A leucine on a helix of the DUF771 domain-containing protein from Ligilactobacillus lies at the centre of the site addressed here by a 116-residue nanobody. Two glutamates and a lysine share its helix, and a tryptophan sits in the loop that follows. Every structure described is a model, and computation rather than experiment decides whether a mutation strengthens, weakens or preserves binding.

Target sequence: MQALKAEVTIQVPENMVLVDKTEYLALKEQPELGKIWTVADMNRELGLRKGLDWLRWFLRRNKAEIKDWCNISDLESGKQRYRIKPSGARKWFEENALKIDWDEPLPK

Starting binder: QLQLVESGGGLVQAGGSLRLSCTASGSVRYIGWFRQGPGKEREFVAYIRWSVGRTYYADSVKGRFTISRDNAKNTLYLQMNSLKSEDTAVYYCAAIAAEGGMHTVWGKGTRVTVSS

Modelled complex:
Amino acid sequence: MQALKAEVTIQVPENMVLVDKTEYLALKEQPELGKIWTVADMNRELGLRKGLDWLRWFLRRNKAEIKDWCNISDLESGKQRYRIKPSGARKWFEENALKIDWDEPLPK
Amino acid sequence: QLQLVESGGGLVQAGGSLRLSCTASGSVRYIGWFRQGPGKEREFVAYIRWSVGRTYYADSVKGRFTISRDNAKNTLYLQMNSLKSEDTAVYYCAAIAAEGGMHTVWGKGTRVTVSS
Repeated sequence: MQALKAEVTIQVPENMVLVDKTEYLALKEQPELGKIWTVADMNRELGLRKGLDWLRWFLRRNKAEIKDWCNISDLESGKQRYRIKPSGARKWFEENALKIDWDEPLPK
Repeated sequence: QLQLVESGGGLVQAGGSLRLSCTASGSVRYIGWFRQGPGKEREFVAYIRWSVGRTYYADSVKGRFTISRDNAKNTLYLQMNSLKSEDTAVYYCAAIAAEGGMHTVWGKGTRVTVSS
């Protein structure tokens, strides 16, 4: 069987860049570095599709577990807005998704 | 509605191995295994984030159990090695569908008995 070798140059479009796969995956794991989420941002970005009152209730119920990425202790005054670190929330919800009773109703 | 069908349970001697299967009727975001031993509460065993393949294990099974997936068959596997009598339980497949909101669907369970 005969074979021919050829060298080709594939130009990267000016609106694109080549990156190492390992670096790319690392960036995707921390795309929100430096950003702060509201509860609505978290709901949207994590695809939770819950009511915001349900999520606020859930976060308050889990203070000890979430304090490293949510300002839950600062919210008792009523003058503070939720400040959520995206990386902490992503990690926590990914590690606990199947352990959460998503169907538990809000208390009346 | 997403449905989950487990298989592969049975009787095995301590130190032995068993492989559980769970076939899903639709696309899943998270899928994994829980178990409930006699007189115990249901406990987490392992699960996988389907799209990226990232896995999570309970400390009690790390190094002995391996979770894996087959995309073509839409099937989750749990390879259980070095089985102990403490692993005796009903093993449940659980999943959150890829579409819709967060809601956990459970299979009927498959029984694993480890004899000493």

Numbering is sequential along each chain and follows no antibody scheme. At the start, binder Y30, F34, Y47 and I96 surround the central leucine, target L98. Binder Y47, R49 and Y56 engage the target's E94 and E95, while binder F44 rests against target K99. In the binder's third variable loop, M102 lies against target L48 and W102, and H103 hydrogen-bonds to target D103. Each round mutates the running best, which is initially this design.

## Round 1: M102Y

The M102Y variant shows greatly reduced predicted binding and is dropped. Methionine fits against target L48 and W102, whereas the tyrosine variant cannot be placed reliably on the target. A rigid ring may be harder than a flexible chain to accommodate in this particular version of the binder.

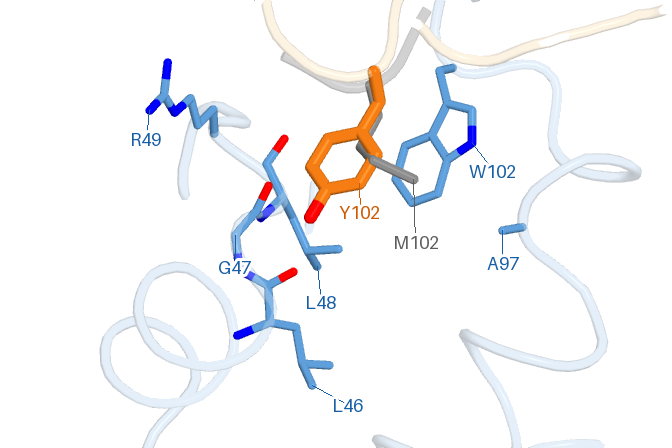
M102Y is overlaid on the earlier pose near target L48 and W102, with the old side chain gray, the new one orange and target residues blue. These views use one predicted model apiece and draw its polar contacts as dashes; some don't hold up in repeat predictions, and the text doesn't count them.

## Round 2: G32Y and T104M

When G32Y and T104M go into the binder, predicted affinity falls steeply, and neither is kept. Binder G32 grazes target L98, and T104 lies at the margin of target L98, I100, W102 and D103. The variant has no dependable pose. Both replacements add bulk, so crowding is plausible, but their effects cannot be separated.

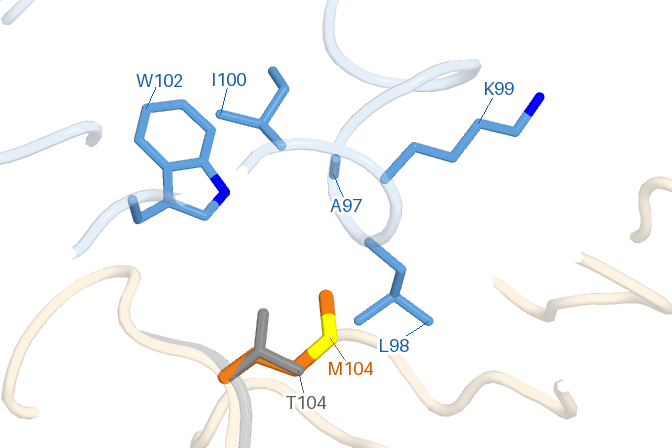
T104M is overlaid on the earlier pose beside target L98, I100 and W102.

## Round 3: A95I

With A95I, the binder is expected to bind far less tightly, so alanine stays. Binder A95, at the base of the third loop, only brushes target L98, yet no convincing complex emerges with isoleucine. The branched side chain may disturb the binder's own packing beneath the loop.

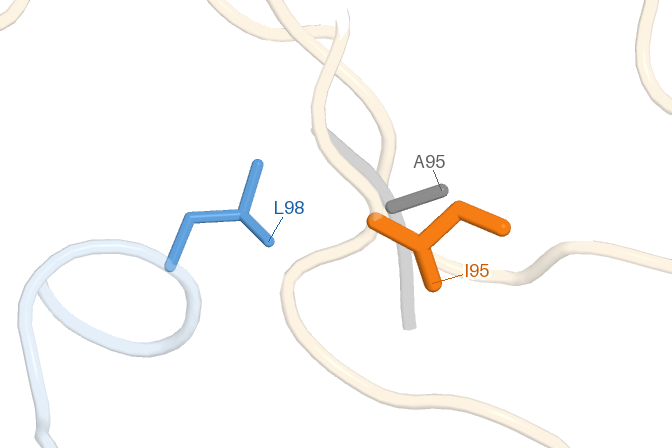
A95I is superimposed on the earlier pose near target L98.

## Round 4: R49N

Grafting R49N onto the running best greatly loosens its modelled grip, and the mutation is discarded. Binder R49 lies along target E94 and forms a salt bridge with it. Asparagine has neither the reach nor the charge of arginine, and either loss might explain why the variant finds no clear position on the target.

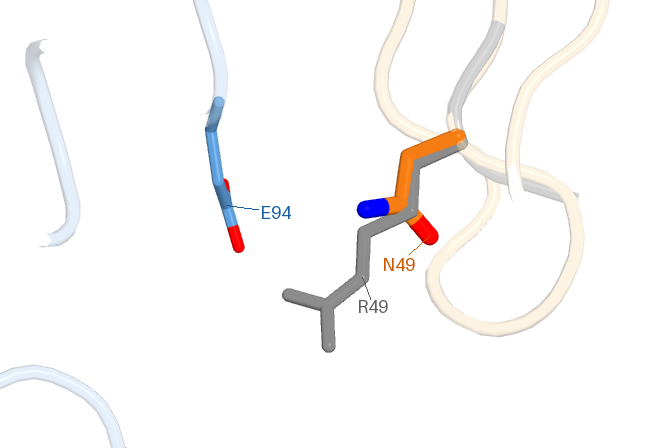
R49N is laid over the earlier pose next to target E94.

## Round 5: G100F

The G100F variant shows essentially unchanged predicted binding and is not adopted. Like the glycine, the phenylalanine merely skims target R49, although elsewhere binder Y56 gains packing against target E94. This loop position seems to have room for a ring but little surface to offer it.

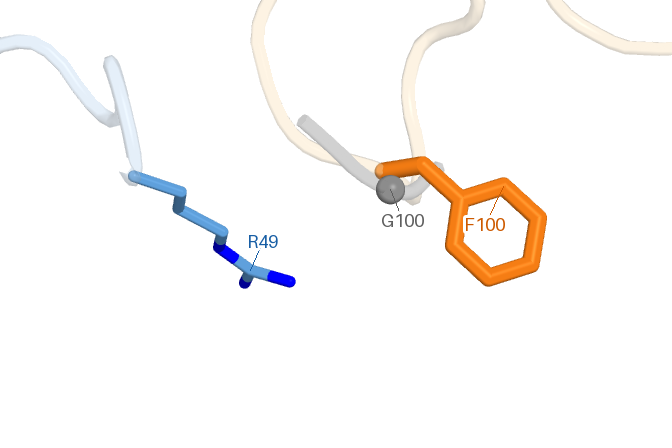
G100F is shown beside target R49.

## Round 6: R54H and I96W

When R54H and I96W are introduced, computed affinity drops sharply, and the running best stands. Binder R54 is marginal to target E94, while I96 presses on target A97 and L98. The variant's placement is uncertain. Tryptophan may be too large for the isoleucine's space, though removing a positive charge near the glutamate could also contribute.

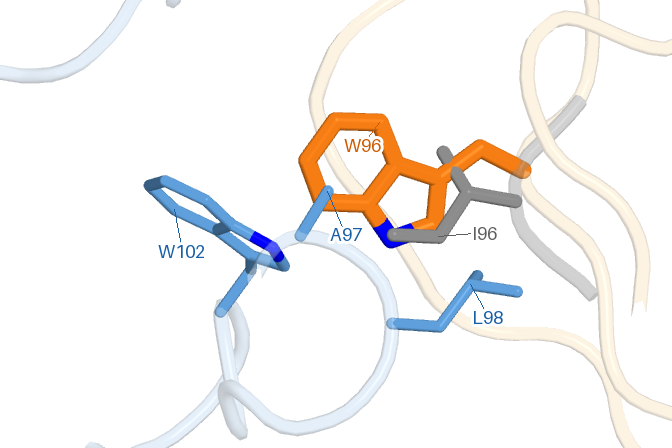
I96W is shown with target A97, L98 and W102.

## Round 7: R29T and Y56N

With R29T and Y56N, the binder is expected to bind about as tightly as before. Binder position 29 trades faint contact with target L46 and G47 for faint contact with target R49. Binder Y56 hydrogen-bonds to target E94 and leans on E95, whereas asparagine only grazes E95.

The pose also shifts. Binder F34 now meets target K99, binder Y47 meets target E94, and the backbone of binder A97 hydrogen-bonds to target R49. Packing is lost between binder Y47 and target L98, and between binder R49 and target E94. Gains and losses appear to cancel, and the pair is not carried forward.

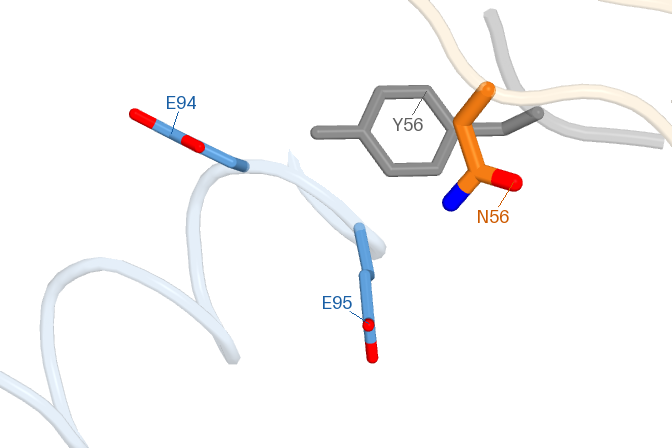
Y56N is shown next to target E94 and E95.

## Round 8: G32F and R54F

Adding G32F and R54F to the running best severely weakens its predicted grip, and both are set aside. The original residues make only light contact, G32 with target L98 and R54 with target E94, and the variant yields no trustworthy complex. Another aromatic at position 32 suggests crowding near the leucine, but again a companion mutation clouds the cause.

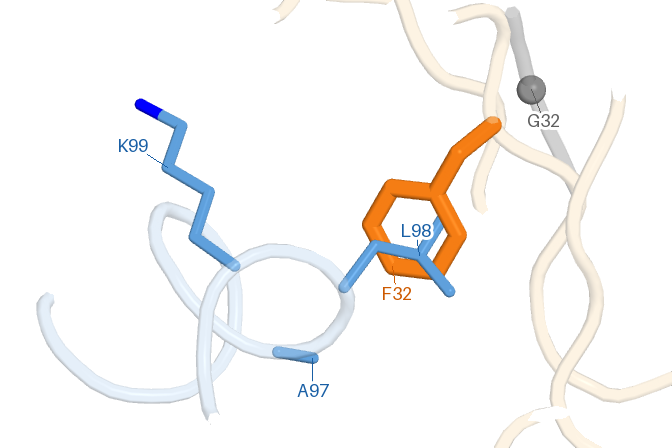
G32F is overlaid on the earlier pose by target A97, L98 and K99.

## Round 9: R49K and M102L

The variant carrying R49K and M102L shows much the same predicted binding and is not retained. Lysine still lies against target E94, but its salt bridge goes to target E29. Leucine keeps methionine's contacts with target L48 and W102. Binder F34 and Y47 gain packing on target K99 and E94, respectively. Both mutations conserve side-chain character, which probably explains the tolerance.

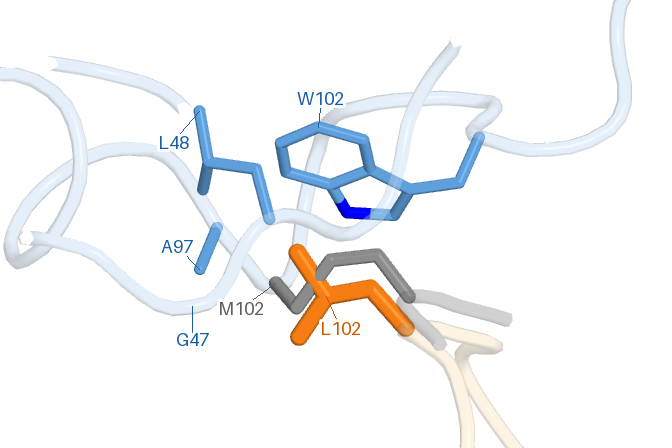
M102L is shown among target G47, L48, A97 and W102.

## Round 10: Y47H and G100R

When Y47H and G100R enter the binder, predicted affinity falls, and neither is kept. Binder Y47 hydrogen-bonds to the backbone of target E94 and covers E95 and L98, while G100 scarcely reaches target R49. The variant has no well-defined pose. Histidine may be too short to reproduce the tyrosine's contacts, and the new arginine may be repelled by the target's.

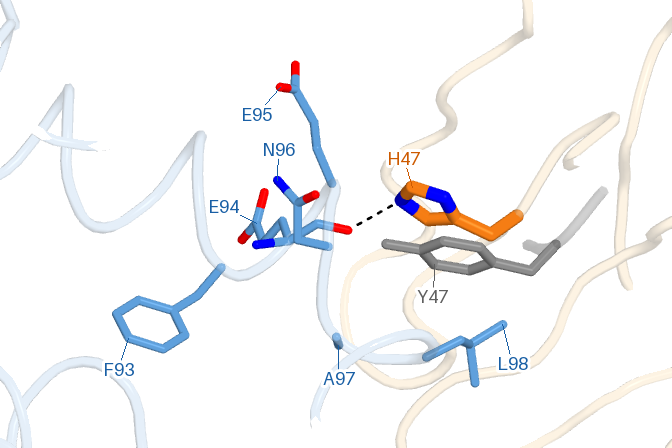
Y47H is shown along target residues F93 to L98.

## Round 11: I31V and I96P

With I31V and I96P, the binder is expected to bind much less tightly, so both isoleucines remain. Binder I31 brushes target L98, and I96 sits against target A97 and L98. No reliable arrangement is found for the variant. Proline shortens a contacting side chain and constrains the backbone, making it the likelier cause, although it is not tested alone.

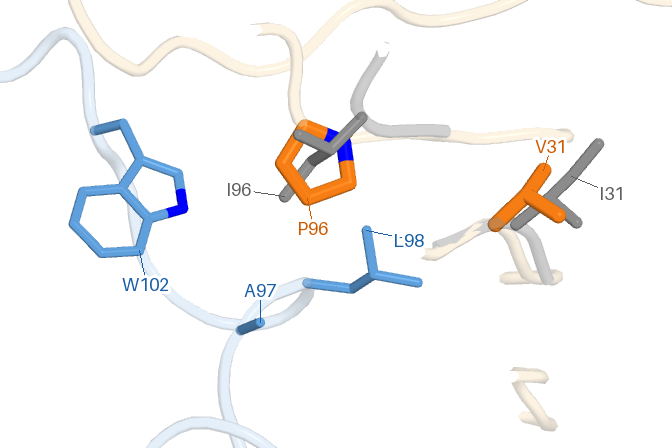
I96P and I31V are shown with target A97, L98 and W102.

## Round 12: Y47V and G101Q

Grafting Y47V and G101Q onto the running best greatly loosens its computed grip, and the pair is dropped. Valine lacks the ring and hydroxyl that binder Y47 presents to the target helix. Glutamine replaces a glycine at the edge of target L48 and R49 and may restrict the loop. Either could account for the absence of a credible pose.

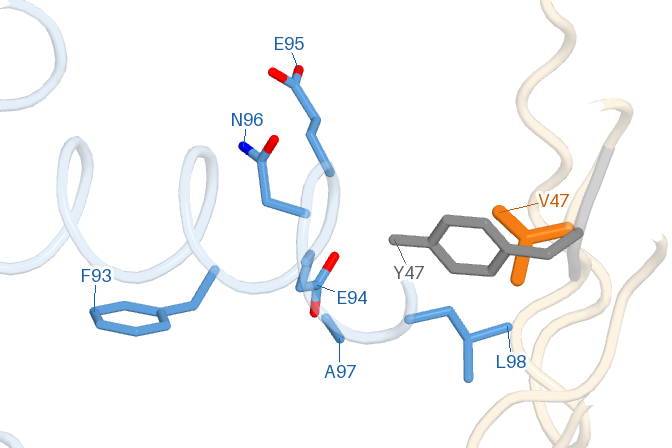
Y47V is superimposed on the earlier pose along target F93 to L98.

## Round 13: G32S

The G32S variant shows far weaker predicted binding and is discarded. Binder G32 hardly touches target L98, yet even serine leaves the complex unresolved. This single mutation suggests that the position needs glycine, for space or for backbone geometry, in agreement with the tyrosine and phenylalanine variants.

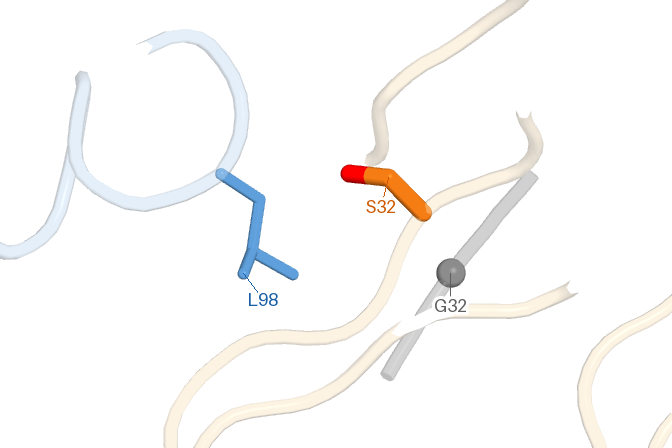
G32S is shown near target L98.

## Round 14: A94I and M102D

When A94I and M102D are put into the binder, modelled affinity falls a long way, and neither is retained. Binder A94 lies just within reach of target L98, and M102 contacts target L48 and W102. The variant cannot be positioned with confidence. Burying a carboxylate against these nonpolar side chains is probably costly, and isoleucine may also crowd target L98.

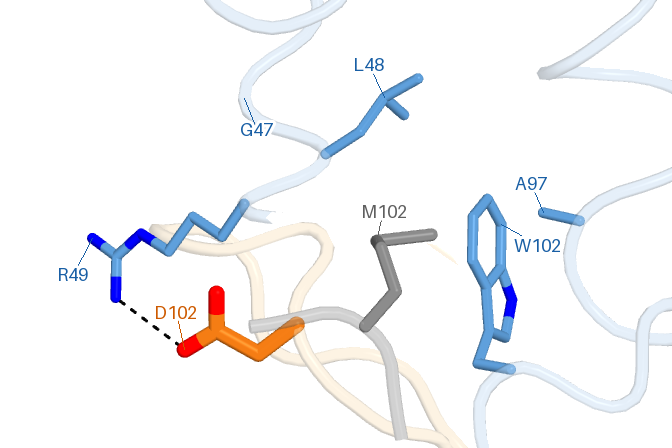
M102D is shown with target L48, R49 and W102.

## Round 15: R49Y

With R49Y, the binder is expected to bind more tightly, and this variant becomes the running best. Tyrosine gives up the salt bridge to target E94 but still lies against that residue, and binder Y56 gains packing there too. Since lysine is tolerated in a pair and asparagine is strongly disfavored, a side chain large enough to cover the glutamate seems to matter more than positive charge.

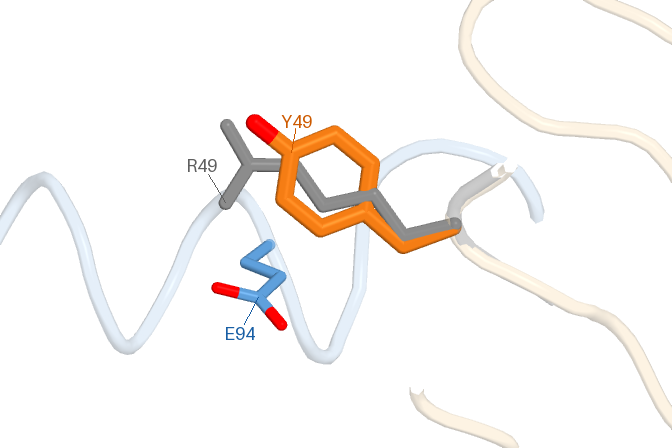
R49Y is shown at target E94, with the old binder laid onto the new pose.

## Round 16: I31M and M102Y

Grafting I31M and M102Y onto the running best improves its predicted grip, and both are carried forward with R49Y. Binder position 31 still only grazes target L98. Y102 preserves methionine's packing on target L48 and W102, as well as the main-chain hydrogen bond to L48 present in the running best, and extends to target G47 and A97. Binder A94 now presses on target L98, while Y30 loses that contact.

M102Y alone was strongly disfavored in round 1. Its wider contact may help here because R49Y, I31M or both let the ring settle differently, but neither new mutation can be credited separately.

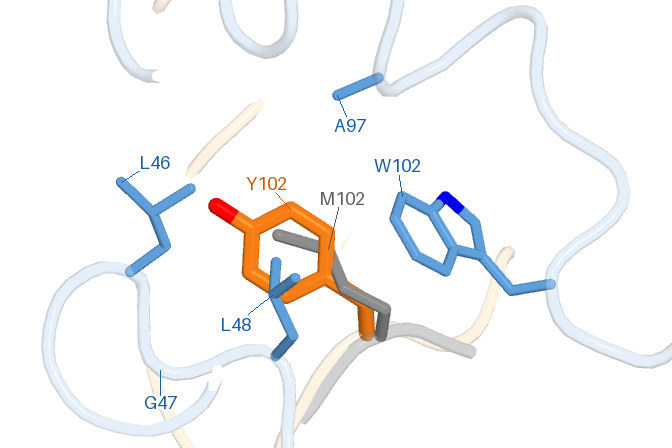
M102Y is shown among target G47, L48, A97 and W102.

## Round 17: Y47F and Y56K

The variant with Y47F and Y56K shows greatly reduced predicted binding and is not kept. In the running best, binder Y47 hydrogen-bonds to the backbone of target E94, E95, N96 and A97. Phenylalanine stays against target E95 and L98 but loses those bonds and the contact with target K99. Lysine forfeits Y56's hydrogen bond to target E94 and its packing on E94 and E95. Target L98 also regains binder Y30 and loses binder A94.

Because Y56 was replaced without net cost in round 7, the missing hydroxyl at position 47 is the stronger suspect, though lysine may share the blame.

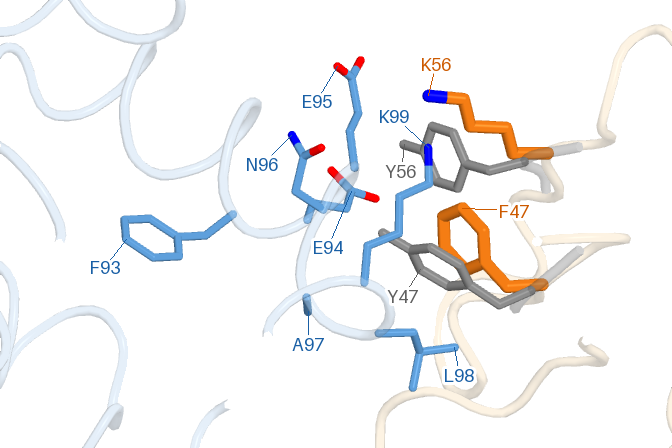
Y47F and Y56K are shown along target residues F93 to K99.

## The resulting design

The best design overall carries I31M, R49Y and M102Y. It is predicted to bind far better than the starting nanobody, with moderate confidence in the modelled interface.

Final binder: QLQLVESGGGLVQAGGSLRLSCTASGSVRYMGWFRQGPGKEREFVAYIYWSVGRTYYADSVKGRFTISRDNAKNTLYLQMNSLKSEDTAVYYCAAIAAEGGYHTVWGKGTRVTVSS

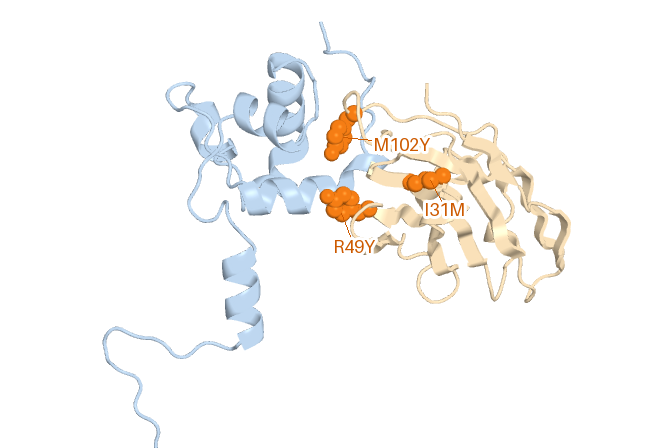
The final complex is shown with the target pale blue, the binder pale orange and the side chains that differ from the start as orange spheres.

The predictions favor a binder that encloses target L98 with nonpolar side chains, supplied by F34, Y47, A94 and I96, with Y30 against target A97 and F44 against target K99. Binder position 47 appears to need tyrosine, whose ring covers the helix while its hydroxyl can bond to the backbone. Around target E94, the favored arrangement has tyrosines at binder positions 49 and 56 and a salt bridge from binder R54. Target L48 and W102 suit a largely hydrophobic residue at binder position 102, with tyrosine favored only in the company of R49Y and I31M. Beside it, binder H103 hydrogen-bonds to target D103.

The predictions argue against replacing binder G32, enlarging A95 or shortening position 49 to asparagine. On the weaker evidence of paired mutations, they also discourage replacing binder Y47, placing tryptophan or proline at 96, and placing aspartate at 102.